The target is the cell division protein ZapA from an unclassified Synechococcus.

Target sequence: MGSKVVCRPAGRAEAVQLGLTERELTELAQKSVQLILSPREGDSEALIQYKSSAEFRAGVHLACAAMVLVLAENNERLSQQLQATLQNLSAAVETPSEKAAGS

Starting minibinder: SRKDRLRAAARARAARKLKSFLGQSQGLRRAAAERAAGGSPQARERERNLNAFLDEAERLYYRFIREELERVEEEIERGLQ

Modelled complex:
């Protein structure tokens, strides 16, 4: 469902996808949560108990959500900057510079 | 009574913790919703995915609060406080 918000094919260059997609970010975040919360070899009994605590697990999910939002925002901003550059280049090709036309 | 004062104090502490956690979660929900309101399908997918993480975080935090209040009540009934 790439650029459905863009209502027209006139955004002909589809929005440039930079970095991980929303789906890829979510999947990586979920796997990271599972890794962090899973018991590991060598974990002390106290650490195993702490990892299973509702307080710690809630904090991990909250932090993960915040980081996913940050990364997605950064990707979106970079995509917008690139898209603006491409549009400027496209406009320059279609409309010769006023300066070249005799200012 | 002393026990009732201890229960009231425990509930007040729990309420402050819960309010703080839910406030943080709501801030993230709001940020994602604002982006999705005029936004692309990607922004809407982001909101859905973020809300799933936050739903789980909130569920776990409510459980934490419940467990904490239960633990404190047991201590109060035993006079350990």
């Amino acid at each position: 469902m790439g650029s459905k918000v863009v209502c027209r094919p006139a955004g002909r260059a589809e929005a440039v996808q930079l970095g991980l997609t929303e789906r890829e970010l979510t999947e990586l975040a979920q796997k990271s949560v599972q890794l962090i919360l899973s018991p590991r070899e060598g974990d002390s009994e106290a650490l195993i108990q702490y990892k299973s605590s509702a307080e710690f697990r809630a904090g991990v999910h909250l932090a993960c959500a915040a980081m996913v939002l940050v990364l997605a925002e950064n990707n979106e901003r970079l995509s917008q900057q690139l898209q603006a550059t491409l549009q400027n280049l496209s406009a320059a090709v279609e409309t010769p510079s006023e300066k070249a036309a005799g200012s | 009574s002393r026990k009732d004062r201890l229960r009231a104090a425990a509930r007040a502490r729990a309420a402050r913790k819960l309010k703080s956690f839910l406030g943080q979660s709501q801030g993230l929900r709001r940020a994602a919703a604002e982006r999705a309101a005029g936004g692309s399908p990607q922004a809407r997918e982001r909101e859905r995915n973020l809300n799933a993480f936050l739903d789980e975080a909130e569920r776990l935090y409510y459980r934490f609060i419940r467990e904490e209040l239960e633990r404190v009540e047991e201590e109060i009934e035993r006079g350990l406080q």

All structures and effects on binding described here were computed, not measured.

The first design combined F21→N and R35→H in the binder's first helix, and predicted binding was weaker. In the starting design, which remained the baseline, F21 lay against target A58 and L62, while R35 formed a salt bridge with target E73. The variant could not be placed reliably on ZapA. Losing either a hydrophobic ring or a dependable positive charge could have been responsible.

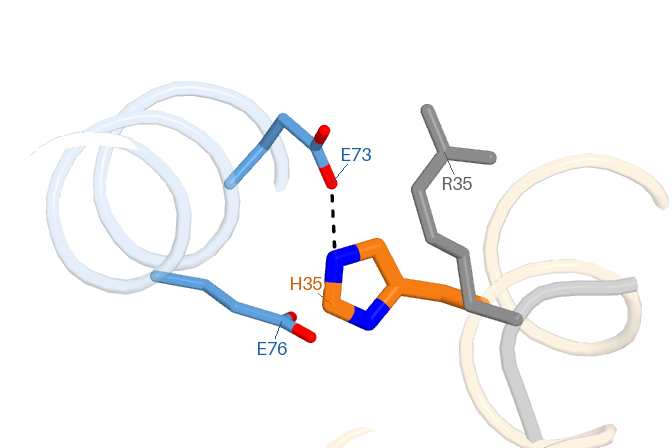
R35→H near target E73 and E76, with the old side chain in gray, the new one in orange and target residues in blue. Dashes in these pictures mark polar contacts in a single prediction; only those that persist from model to model count as bonds in the text.

R35→K together with Y61→E was predicted to impair binding. Lysine kept the charge that had paired with target E73, whereas glutamate put an acid where Y61, on the binder's second helix, had covered target A58. That made Y61→E the likelier culprit, although the mutations were not separated and the new contacts were uncertain.

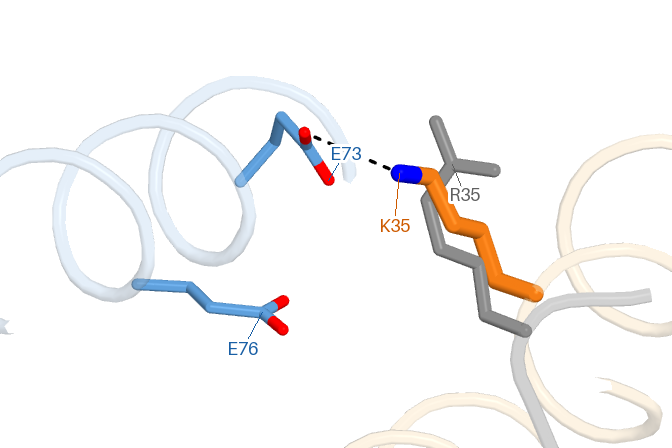
R35→K beside target E73 and E76.

A57→E, alone in the second helix, was expected to hurt binding. The small alanine had rested against target H61. No trustworthy arrangement emerged for the variant, but a longer, charged side chain may have been hard to fit so close to the target helix.

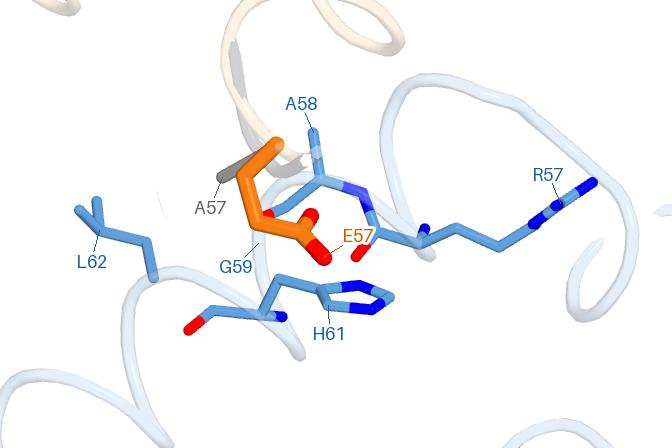
A57→E laid onto the earlier design's pose, with target R57, A58, G59, H61 and L62.

With F53→I, predicted binding was stronger. The phenylalanine had reached from the second helix to target A29 and Q30, whereas isoleucine settled against target H61 and A65. The compact, branched side chain seemed to suit the target helix that most of the interface already gripped. This design became the baseline.

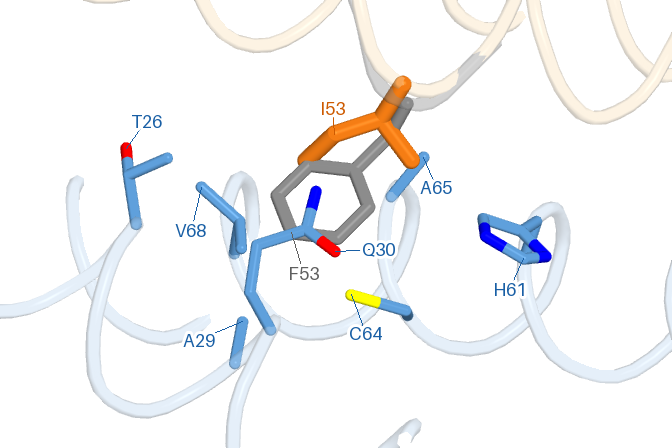
F53→I among target residues including A29, Q30, H61 and A65.

The next design paired L28→F with E56→D and was predicted to impair binding severely. Binder L28 had touched target A65 and A66, and binder E56 had leaned on target H61. One mutation added bulk and the other shortened an acidic side chain, but the modelled complex was too uncertain to show which mattered. Neither was kept.

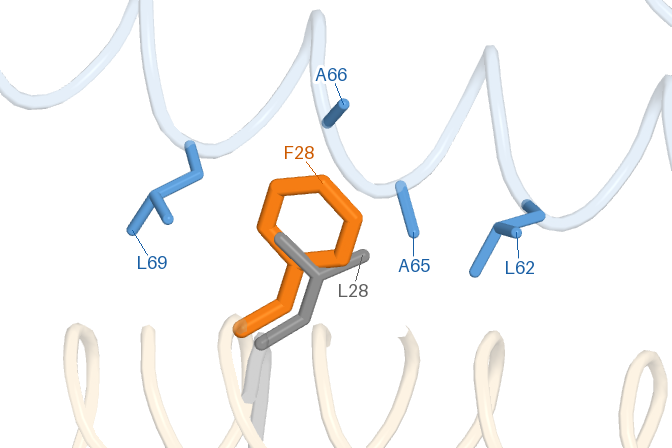
L28→F with target L62, A65, A66 and L69.

A31→R and Q in place of binder R63 (R63→Q) were together expected to help binding. On the first helix, A31 had only grazed target L69, while arginine lay along it and formed a salt bridge with target E73. Q63 preserved the contact with target A54 and removed a positive charge that, in the starting design, had sat near target R57. Binder L60 also gained contact with target H61. Either mutation could have contributed, and both entered the baseline.

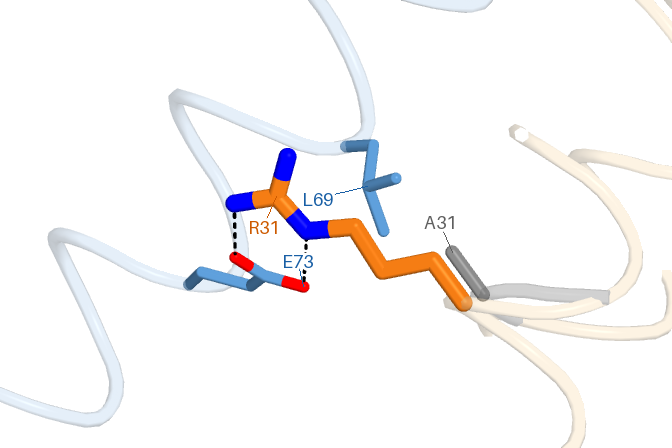
A31→R beside target L69 and E73.

A design carrying R31→I, R35→K and L60→W was predicted to improve binding. I31 stayed against target L69 but gave up the salt bridge to target E73. K35 paired with both target E73 and E76, where R35 in the baseline had reached only E76. W60 kept leucine's contacts with target R57 and A58 and exchanged target H61 for A54, while binder A57 gained target L62. A plausible reading was that lysine served the acidic patch while the other two supplied nonpolar surface, though no single mutation could be credited. All three were carried forward.

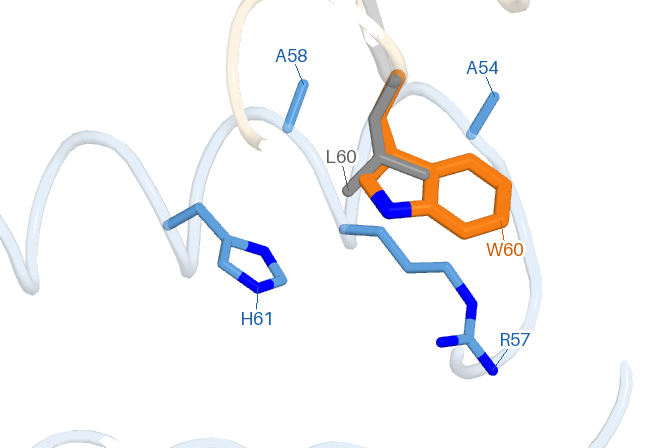
L60→W with target A54, R57, A58 and H61.

After R46→N in the second helix, predicted binding was weaker. Arginine had formed salt bridges with target E22 and E76 and touched target A72. The shorter, neutral asparagine retained only a contact with E22. Elsewhere, binder N49 lost its hydrogen bond to target T26, and binder L28 lost target A65. Reach and positive charge both appeared useful here, and R46 stayed.

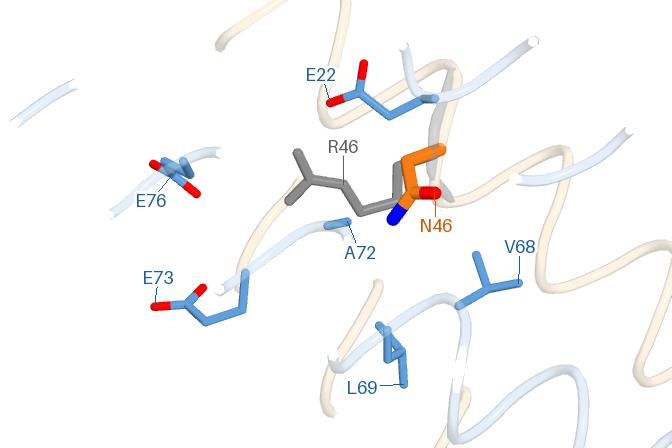
R46→N among target residues including E22, A72 and E76.

Combining I31→M, R46→P and F64→Y was expected to hurt binding badly. M31 made little contact with target L69, P46 lacked arginine's salt bridges, and Y64 met target A54 and E55 as phenylalanine had. Neighboring contacts shifted too, with binder E45 leaving target E22 and binder I53 trading target A65 for Q30. Proline was the chief suspect, since it removed the charge and tends to disrupt helices, but its effect was not isolated.

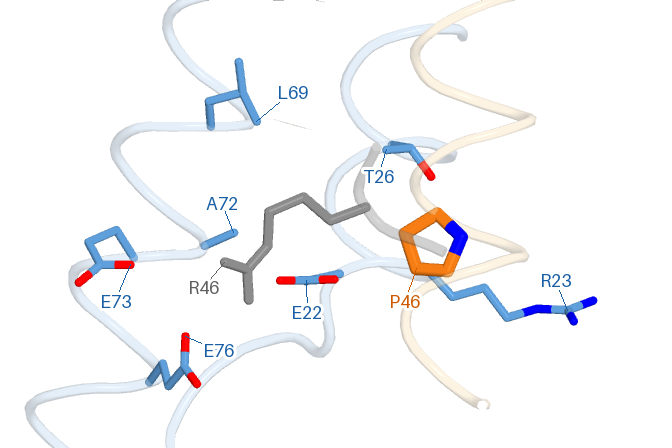
R46→P with nearby target residues, including E22, T26, A72 and E76.

L50→V, in the second helix, was predicted to improve binding. Leucine had contacted target A65, and the smaller valine met target L69 instead. Binder R46 also gained L69, while binder L28 exchanged target A65 for L62. Trimming this side chain may have let the surrounding helices fit together more comfortably. V50 joined the baseline.

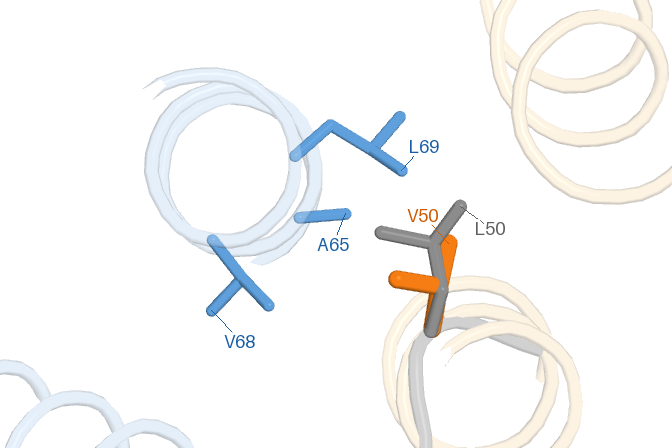
L50→V near target A65, V68 and L69.

The mutation W60→R gave weaker predicted binding. Arginine still touched target R57 and A58, but it lost tryptophan's contact with target A54 and brought its positive charge close to that of R57. Binder A57 also lost target L62. Repulsion and reduced packing probably both contributed, and tryptophan was retained.

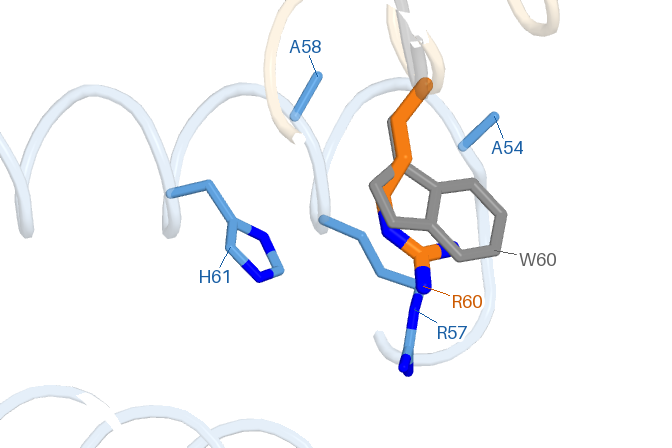
W60→R beside target A54, R57, A58 and H61.

I53→S was expected to hurt binding. Isoleucine had nestled against target H61, C64 and A65, whereas serine merely brushed H61 and A65. The small polar side chain presumably left this largely nonpolar space underfilled.

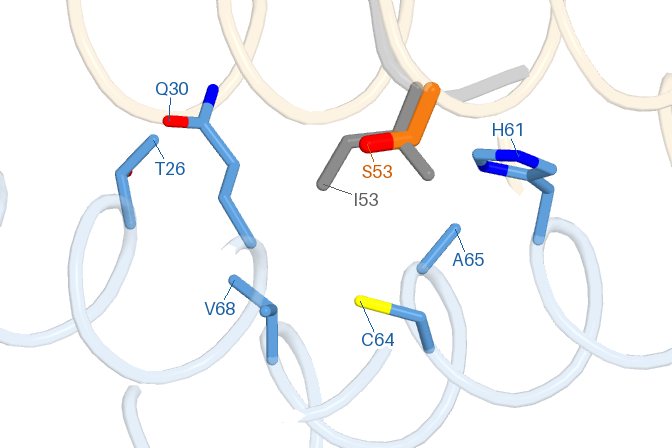
I53→S among target residues including H61, C64 and A65.

Making Q24→V and A32→I in the first helix was predicted to impair binding. V24 kept glutamine's contact with target L62, and I32 pressed on target L69, which alanine had scarcely reached. However, binder L28 and R46 both lost L69, and binder K35 lost its salt bridge to target E76. The added contact may have come at the expense of more useful ones, and the baseline was unchanged.

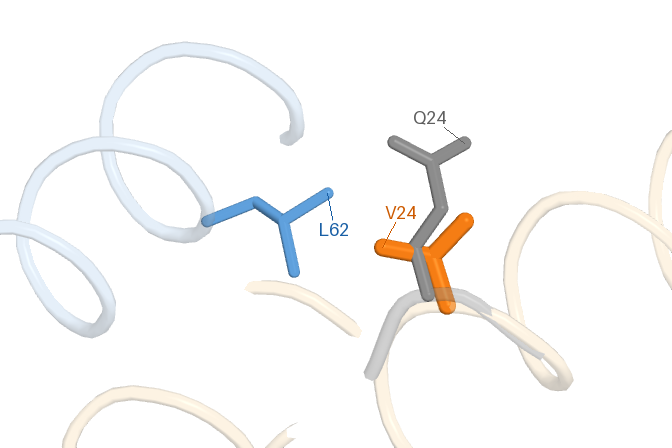
Q24→V next to target L62.

With A57→L, predicted binding was much weaker. Alanine had fitted against target H61 and L62, and the leucine variant had no reliable placement. Since both glutamate and the hydrophobic leucine had fared poorly here, limited room was a better explanation than charge alone.

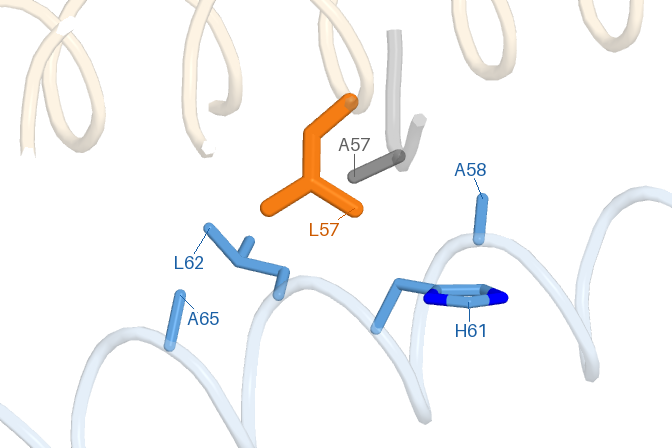
A57→L with target A58, H61, L62 and A65.

E45→N combined with A57→T was expected to hurt binding greatly. Binder E45 had touched target E22, and binder A57 had sat against target H61 and L62, but the replacements' contacts could not be established. Crowding by the branched threonine would fit the other results at position 57, although E45→N might have shared the blame.

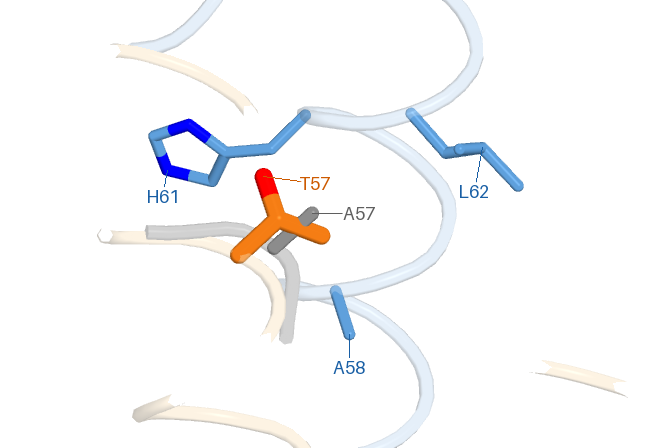
A57→T near target A58, H61 and L62.

L28→F on its own left predicted binding about the same. Phenylalanine covered target L62, A66 and L69 just as leucine had, and the baseline kept leucine. This tolerance cast suspicion on E56→D in the earlier pairing, though the baseline had changed in the meantime.

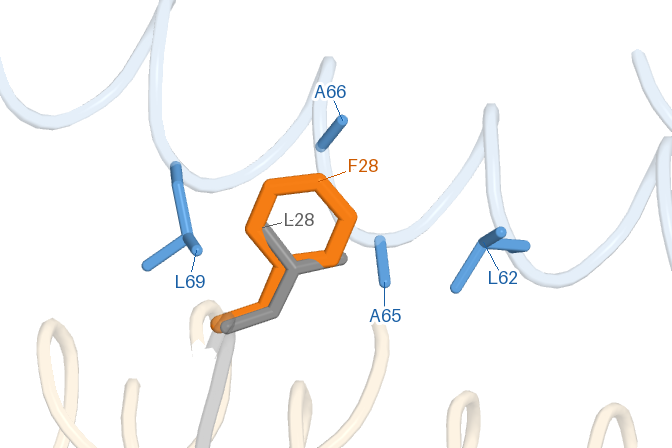
L28→F beside target L62, A65, A66 and L69.

The best design overall was the one completed by L50→V, and its predicted binding was much stronger than that of the start. It carried A31→I, R35→K, L50→V, F53→I, L60→W and R63→Q, and its interface was modelled with confidence.

Final sequence: SRKDRLRAAARARAARKLKSFLGQSQGLRRIAAEKAAGGSPQARERERNVNAILDEAERWYYQFIREELERVEEEIERGLQ

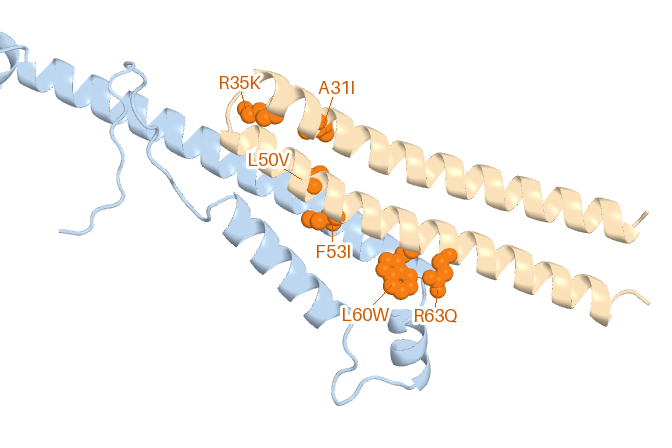
The whole final complex, with the target in pale blue, the binder in pale orange and side chains that differ from the start as orange spheres.

The predictions favored a binder that laid closely fitted nonpolar side chains along the ZapA helix from A54 to L69. At one end, the binder's aromatic F21, W60, Y61 and F64 surrounded target A54 and A58. In the middle, binder position 57 did best as a small alanine against target H61 and L62, and position 53 as an isoleucine against target H61, C64 and A65. Binder I31 and V50 flanked target L69, while position 28 accepted leucine or phenylalanine. Beyond this strip, the preference was for long, positive side chains, with binder K35 pairing with target E73 and E76, and binder R46 with target E22 and E76. Binder N49 added a hydrogen bond to target T26.

The predictions argued against enlarging binder position 57, putting a small polar residue at 53, removing the arginine at 46, or placing a positive charge at 60 beside target R57. With less certainty, because the mutations came in combination, they also disfavored polar replacements for binder F21 and Y61, a shorter acid at 56 and extra bulk at 32.